Scientist: The target is a CdiI immunity protein domain-containing protein from Kribbella.

Target sequence: MTEEIHVSYSGEYWLKHSDAPFATFLAVVQSHLHSEADPDNFAALKRRAQSDRPDDAELQTFRSELSRLLAGDREGLPSDAIGLAADGDDWSTDDEFLLWLWQQLYPNEPVPSGQ

Starting binder: ERRERREERERRQRNWTGYLRGSLEVVEEEIRRRGLSLDPTEEDYERLEDIVIRRLGLGELPRDFVRKVIRAVFRVLRREARRRRRQ

A model of the two together, with the target as the first chain:
């Protein structure tokens, strides 16, 4: 195991590092759910998720990263990253937010788990 | 049907993340060049707004919205600075 100096990254590390862990997930969350985002953006995200196009690479990556987060894989993710991206106070924990988000976007699919 | 293309254009034009990324680059460069504090003055904000609007082509956005983006940039930079100091 290699100890990475990148542990010093802020919770907004992905703004400068688009290839970093969970960067696609965080960018999609911020651009669609942040308090400054257009209110219609989340409805658009829902439509993208429900159309499930294989050629929508951003959303396929987003889904994969959300699945990993729900399954408990948080390697490389600062503890404040999700909260900063979403800029919301409606959820007490990241797990509550992630579960809510999955149920909104993929309501007919089982919630991914570590089991 | 043009729904997906329209949505993409709207995301680019009104995308908080895109404005934040672009402004972060511009503001960091100005901080380095001019030695600005991470606790900027009102005059600093006004100057940075002019620069950001010009460099990123944001003349059609409300100036107070550009100020919000720049404030968010400084929040990012202050958080990064705090993390570095803890090491």

Colleague: All the structures and outcomes here are computed predictions, with no experimental check.

Scientist: Is the mutant with binder Arg21 to Ile and Arg75 to Lys predicted to outperform the starting design?

Colleague: No, it is predicted to do far worse. Arg21, in the binder's first helix, hydrogen-bonds to the backbone of target Trp14 and Leu15, which isoleucine's side chain cannot do. Arg75, in the third helix, has no steady contact. The mutant has no reliable pose, so the cause is uncertain.

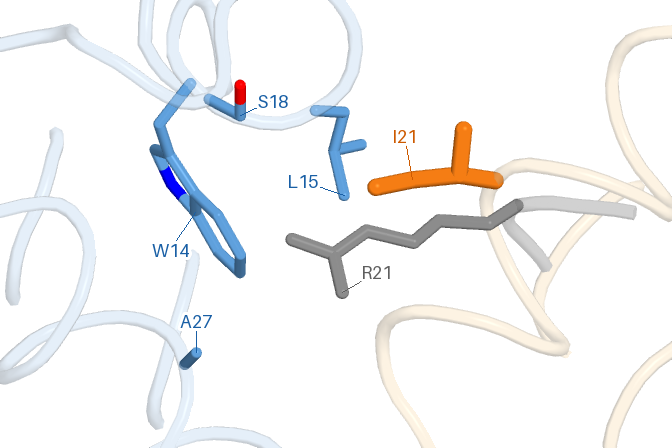
Arg21 to Ile near target Trp14 and Leu15, with the old side chain gray, the new one orange and target residues blue. Here and below, any dashes link polar atoms that lie close in one sampled model; the discussion ignores those that don't recur across predictions.

Scientist: Do Gln13 to Asn and Arg75 to Lys make a better or a worse binder?

Colleague: A far better one, by prediction. Neither old residue holds the target steadily. Asn13, in the first helix, now hydrogen-bonds to target Asp38 and Asn41, while Lys75 hydrogen-bonds to target Ser35 and forms salt bridges with Glu36 and Asp87. Both seem suited to this polar, acidic surface, though their shares cannot be separated. This becomes the running best.

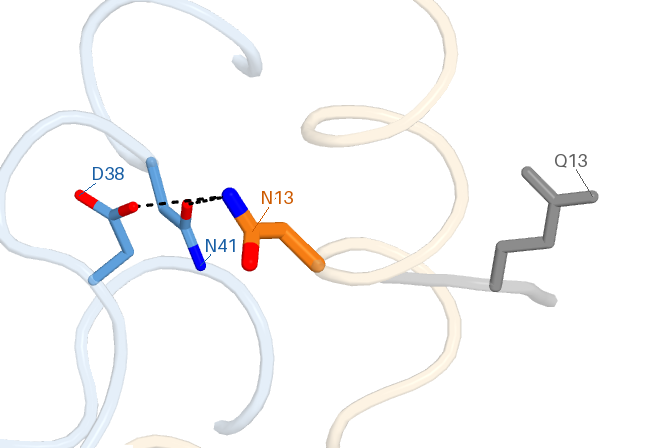
Gln13 to Asn beside target Asp38 and Asn41, with the old binder laid onto the new pose.

Scientist: Can I introduce Thr17 to Ile without losing binding?

Colleague: No, predicted binding drops steeply. Thr17, in the first helix, rests against target Trp14 and Ala27 and hydrogen-bonds to Gln30, Ser31 and the Ala27 backbone. Isoleucine is larger and lacks the hydroxyl, which may be why no dependable pose emerges.

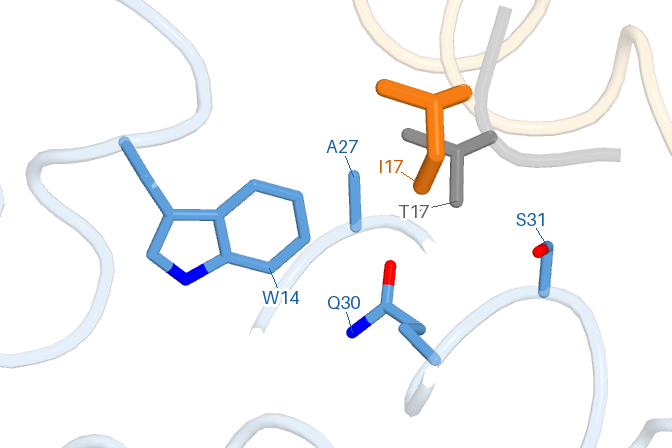
Thr17 to Ile among target Trp14, Ala27, Gln30 and Ser31.

Scientist: Where does Trp16 to Phe stand relative to the running best?

Colleague: Ahead in the predictions, so it is carried forward. Both rings reach from the first helix to target Gln30, Ser31, His34, Glu36 and Ala37. Binder Leu20 gains target Gln30, while binder Leu24 loses target Lys16. The contacts hardly explain the gain, but the smaller ring may fit more comfortably.

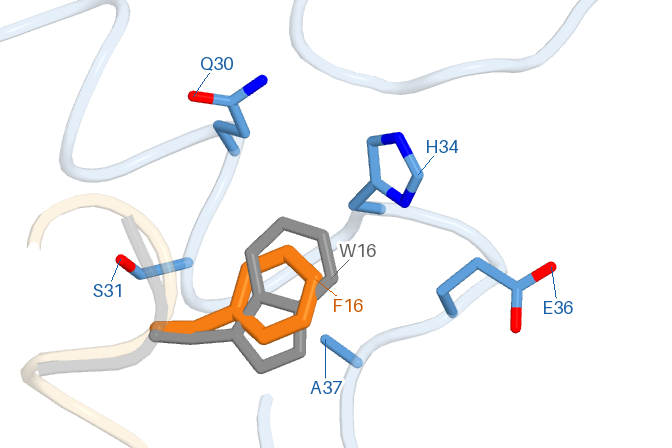
Trp16 to Phe with target Gln30, Ser31, His34, Glu36 and Ala37.

Scientist: Taken together, are Glu10 to Asn, Phe16 to Leu, Glu25 to Asp and Glu80 to Lys positive, negative or null for affinity?

Colleague: Strongly negative, as modelled. In the first helix, Asn10 loses the salt bridge to target Arg47, Leu16 keeps only target Ser31 and Ala37, and Asp25 just grazes target Lys16. In the third, Lys80 trades hydrogen bonds to target Ser10 and Gly11 for a salt bridge with Glu12. The lost ring is one plausible cause among several.

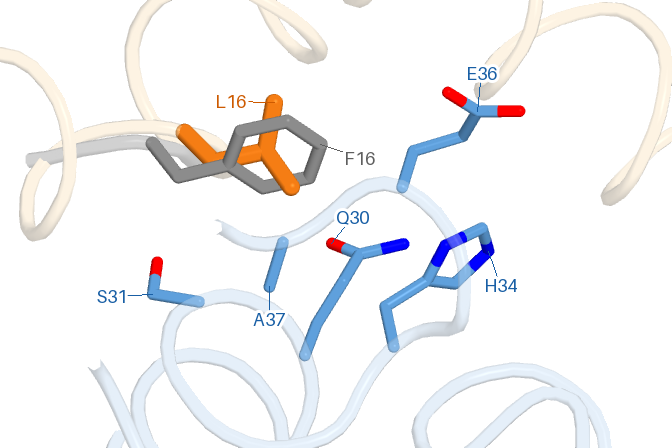
Phe16 to Leu with target Gln30, Ser31, His34, Glu36 and Ala37.

Scientist: If I introduce Arg9 to Val and Arg79 to Met, does binding go down?

Colleague: Yes, it is predicted to fall sharply. Binder position 9 only brushes the target either way. Met79, in the third helix, keeps arginine's contact with target Leu84 but loses the salt bridges to Glu12 and Asp87, so the missing charge is the likelier cause.

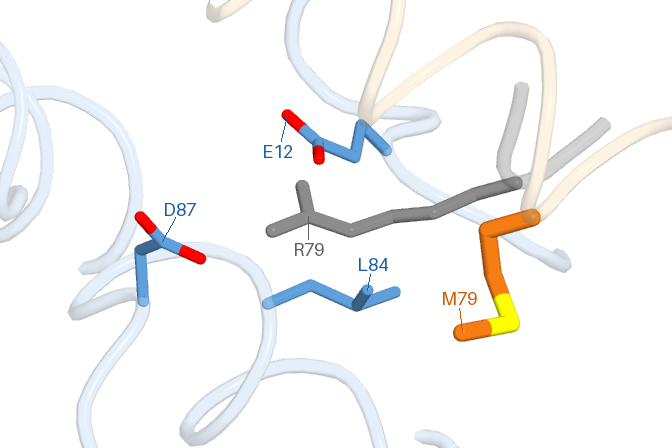
Arg79 to Met near target Glu12, Leu84 and Asp87.

Scientist: Does Phe16 to Tyr outperform the running best?

Colleague: No, it falls far short in the predictions. The ring loses target Glu36 and Ala37. Binder Asn13 also loses target Asp38, and binder Arg14 its backbone hydrogen bond to target Ser31. The added hydroxyl may not fit, nudging the helix out of place.

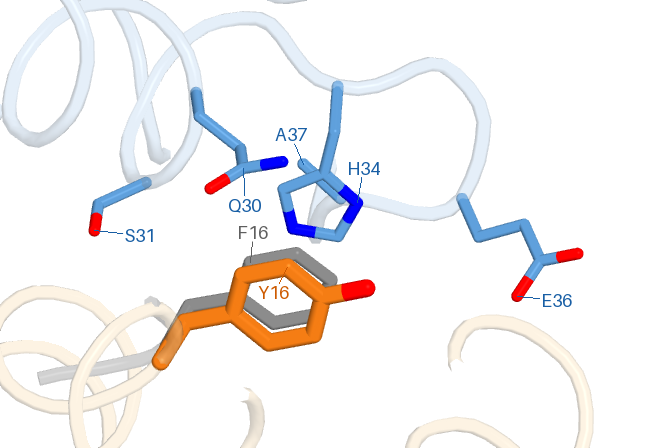
Phe16 to Tyr with target Gln30, Ser31, His34, Glu36 and Ala37.

Scientist: Is the binder better or worse with Asn13 to Ala, Leu20 to Ile, Lys75 to Glu and Arg83 to Ala?

Colleague: Much worse, as computed. Ala13 loses the hydrogen bonds to target Asp38 and Asn41, and Ala83, in the third helix, the salt bridge to target Asp80. Ile20 keeps leucine's partners. Glu75 hydrogen-bonds to target His34 but puts negative charge beside Glu36 and Asp87, probably turning attraction into repulsion.

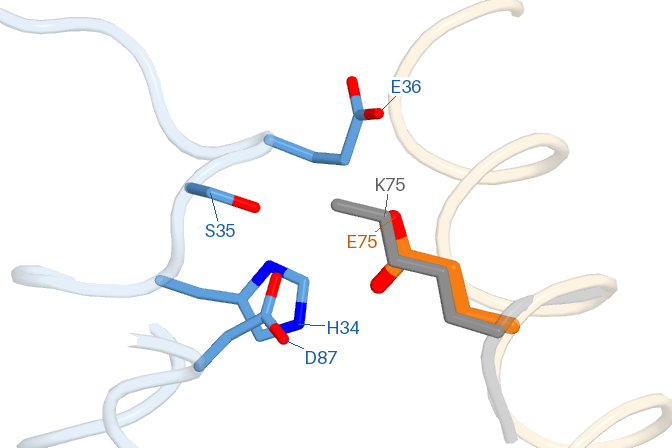
Lys75 to Glu near target His34, Ser35, Glu36 and Asp87.

Scientist: Can I combine Gly18 to Lys, Arg21 to Ile, Ile70 to Leu and Arg82 to Glu without losing binding?

Colleague: Yes, predicted binding improves, making this the running best. Ile21 gives up the hydrogen bonds to the target backbone but still lies against target Leu15, so those bonds appear dispensable here. The other substituted positions have no steady contact before or after. Binder Thr17 gains target Trp14 and binder Arg83 gains target Ser10, while binder Leu20 loses target Gln30. Replacing glycine may steady the first helix, but no substitution can be credited alone.

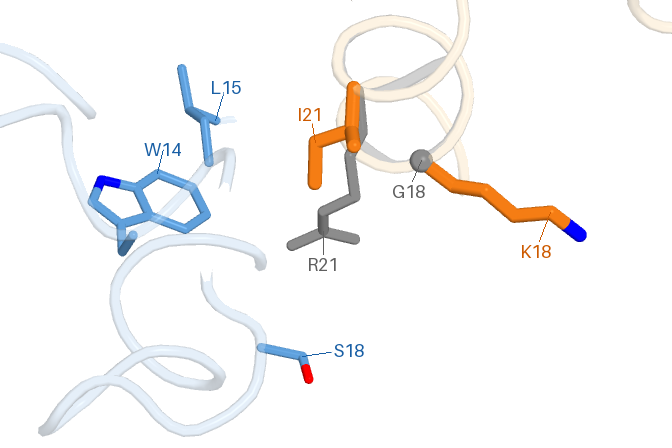
Arg21 to Ile and Gly18 to Lys near target Trp14, Leu15 and Ser18.

Scientist: How does Arg83 to Val compare with the running best?

Colleague: It is predicted to trail. In this design, Arg83 touches target Ser10 and forms a salt bridge with Glu12. Valine only skims target Ser8, probably lacking both the reach and the charge for this acidic patch.

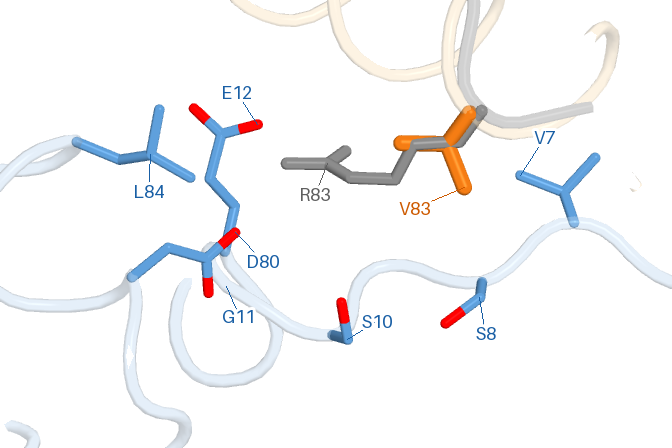
Arg83 to Val near target Ser8, Ser10 and Glu12.

Scientist: How would you rate Thr17 to Ile, Leu20 to Phe, Glu28 to Tyr and Arg71 to Ile for affinity?

Colleague: Very negative in the model, with no trustworthy pose. The substitutions remove Thr17's hydroxyl, enlarge the side chain against target Leu15, and take away the charges that pair Glu28 with target Lys16 and Arg71 with target Glu36. Ile17 alone already does badly, so this says little about the others.

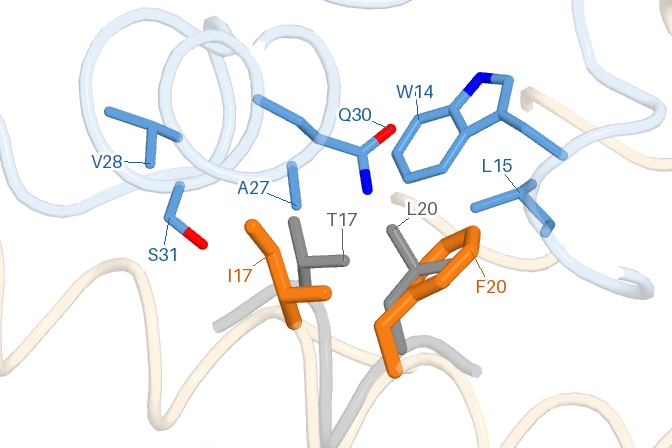
Thr17 to Ile and Leu20 to Phe near target Trp14, Leu15 and Gln30, with the mutant laid onto the earlier design's pose.

Scientist: Does binding drop with Phe16 to Trp and Thr17 to Val?

Colleague: Yes, heavily, according to the predictions. Trp16 lacks phenylalanine's contacts with target His34 and Ala37. Val17 still touches target Trp14 and Ala27 but loses threonine's hydrogen bonds. Valine is nearly threonine's shape, which suggests the hydroxyl matters, although the returning tryptophan probably costs something too.

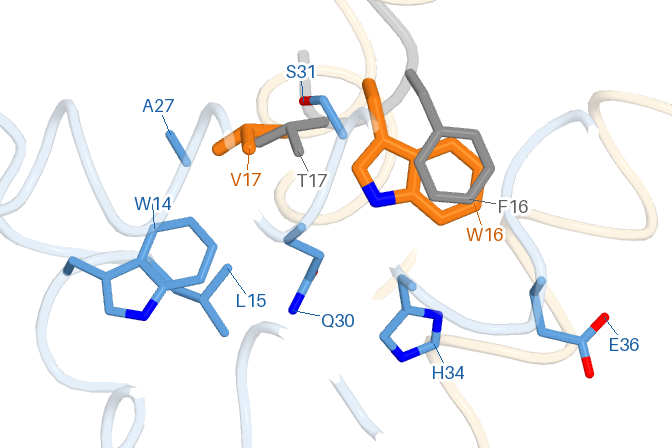
Phe16 to Trp and Thr17 to Val near target Trp14, Ala27, Gln30, Ser31 and His34.

Scientist: Does the mutant with Glu10 to Leu, Asn15 to Ser, Glu28 to Asn and Arg71 to Tyr beat the running best?

Colleague: No, it is predicted to underperform. Leu10 loses the salt bridge to target Arg47, and Asn28 the one to target Lys16. Tyr71, in the third helix, still touches target Glu36 but has no charge to pair with it. Binder position 15 makes only glancing contact either way. The lost charge pairs probably add up.

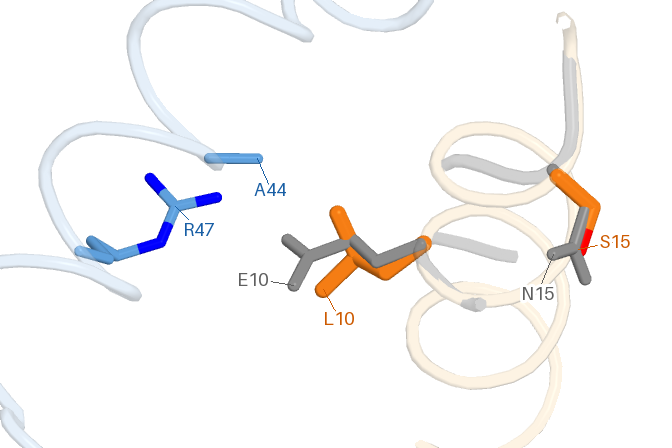
Glu10 to Leu and Asn15 to Ser, with target Ala44 and Arg47.

Scientist: Is the binder better or worse after Arg14 to Lys, Ile21 to Val, Leu24 to Pro and Arg79 to His?

Colleague: Far worse by prediction, and its pose is unresolved. In the running best, Arg14 contacts target Ser31 and Arg48, Ile21 and Leu24 cover target Leu15, and Arg79 pairs with target Glu12. Proline may break the first helix, and histidine is short and mostly uncharged, but neither effect is isolated.

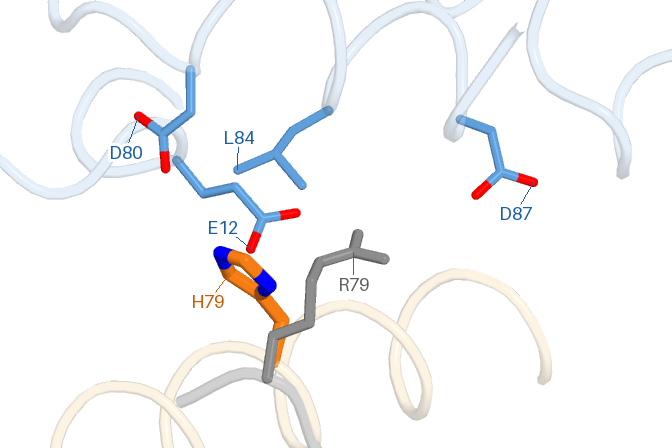
Arg79 to His near target Glu12 and Leu84, with the mutant laid onto the earlier design's pose.

Scientist: Can I make Phe16 to Tyr and Gln87 to Arg and keep binding?

Colleague: No, expect a large loss. At the binder's tail, Arg87 gains target Val7, and binder Arg9 picks up salt bridges to target Asp38 and Asp40. But Tyr16 again loses target Glu36 and Ala37, with the same losses at binder Asn13 and Arg14, which points to the tyrosine.

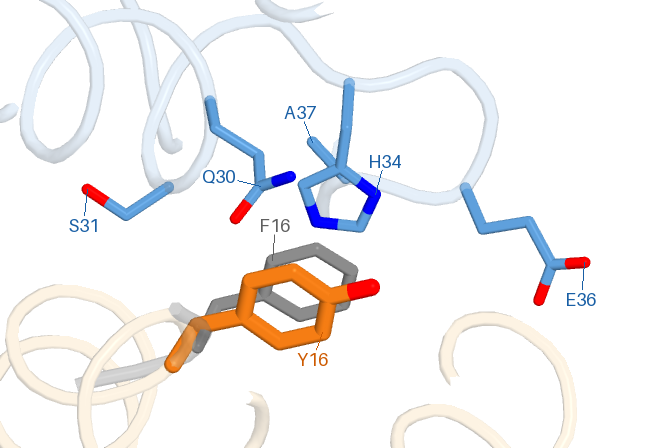
Phe16 to Tyr with target Gln30, Ser31, His34, Glu36 and Ala37.

Scientist: Where does Val76 to Ile stand against the running best?

Colleague: Far behind, as modelled. Both side chains reach from the third helix to target Glu12 and Leu15, so the contacts do not explain it. There may be no room for the extra carbon.

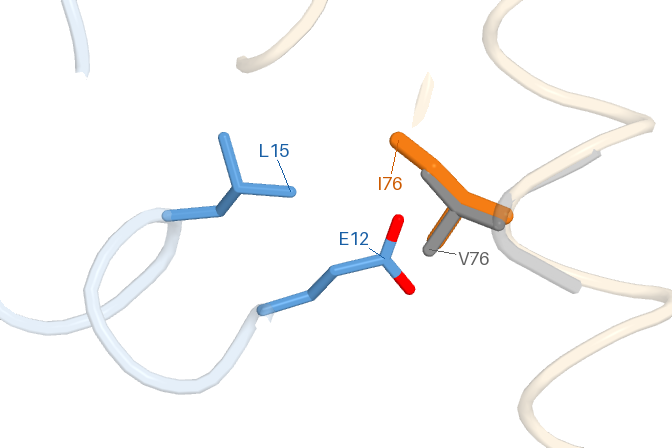
Val76 to Ile against target Glu12 and Leu15.

Scientist: What rating do Arg6 to Glu, Thr17 to Phe, Ala72 to His and Gln87 to Val get for affinity?

Colleague: Strongly negative in the predictions, without a credible pose. Glu6 could relieve repulsion from target Arg47, and Gln87 has no steady contact to lose. However, Phe17 puts a ring where threonine hydrogen-bonds, and His72 adds bulk where alanine meets target Glu36. Either could crowd the interface.

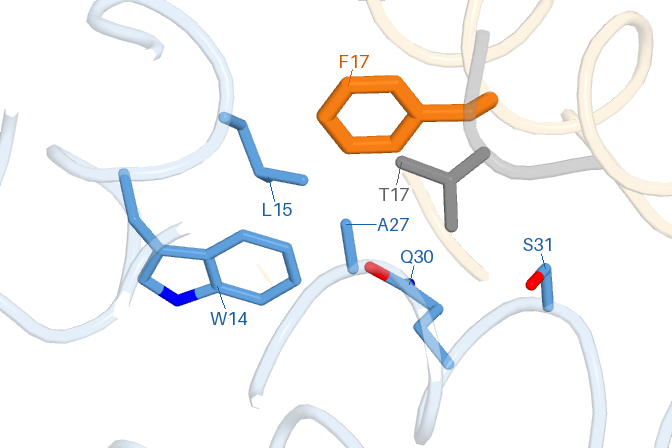
Thr17 to Phe among target Trp14, Ala27, Gln30 and Ser31.

Scientist: If I introduce Phe16 to Val, does binding go down?

Colleague: Yes, the computed drop is large, and the binder finds no convincing placement. Valine is probably too short to span the surface from target Gln30 to Ala37 that the ring covers.

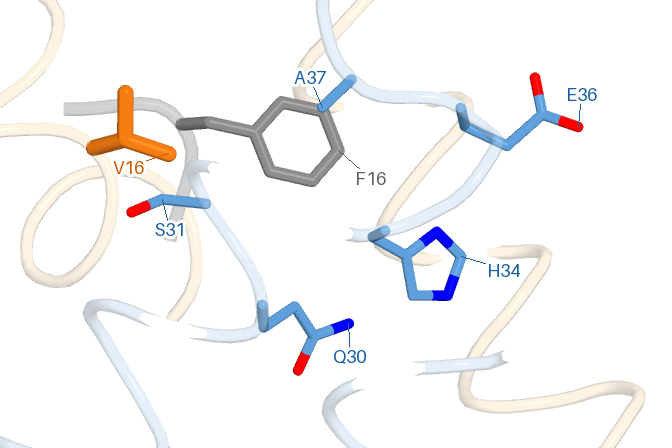
Phe16 to Val with target Gln30, Ser31, His34, Glu36 and Ala37.

Scientist: Do Phe16 to Leu, Ala72 to Glu, Arg79 to Trp and Arg83 to Leu outperform the running best?

Colleague: No, they are predicted to do much worse, and the pose is uncertain. The ring at binder position 16 is gone, Glu72 would bring negative charge beside target Glu36, and both arginines that pair with target Glu12 are replaced. Any of these could contribute.

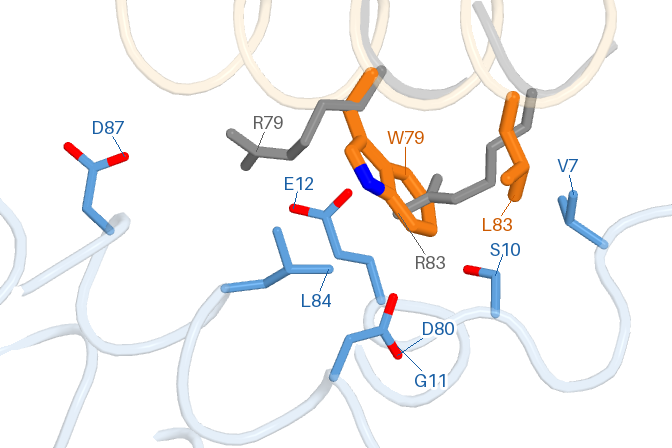
Arg79 to Trp and Arg83 to Leu near target Ser10, Glu12 and Leu84, with the mutant laid onto the earlier design's pose.

Scientist: Which design is best overall?

Colleague: The one carrying Gln13 to Asn, Trp16 to Phe, Gly18 to Lys, Arg21 to Ile, Ile70 to Leu, Arg75 to Lys and Arg82 to Glu. It is predicted to bind far better than the start, with a confidently modelled interface.

Its sequence: ERRERREERERRNRNFTKYLIGSLEVVEEEIRRRGLSLDPTEEDYERLEDIVIRRLGLGELPRDFVRKVLRAVFKVLRREAERRRRQ

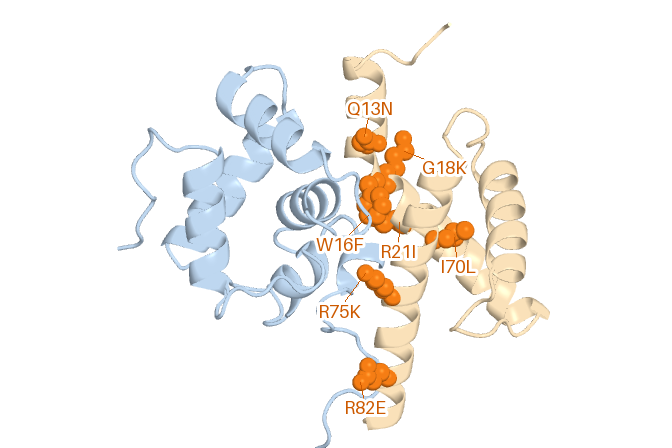
The whole final complex, with the target pale blue, the binder pale orange and side chains that differ from the start as orange spheres.

Scientist: What does this target want from a binder?

Colleague: On the binder's first helix, the predictions favor Phe16's plain aromatic ring against target Gln30 through Ala37, and Thr17's small, hydrogen-bonding side chain beside target Ala27, Gln30 and Ser31. Hydrophobic Leu20, Ile21 and Leu24 cover target Leu15, joined by the compact Val76 from the third helix.

Around that core, they favor polar and charged partners, though mostly on evidence from combined substitutions. Binder Asn13 meets target Asp38, and binder Glu10 and Glu28 pair with target Arg47 and Lys16. The third helix offers positive charge, with Arg71 and Lys75 toward target Glu36, and Arg79 and Arg83 toward target Glu12.

The predictions argue against tyrosine or aliphatic residues at binder position 16, hydrophobic replacements at 17, extra bulk at 76, and neutralizing or reversing the charges that face the target's acidic patches.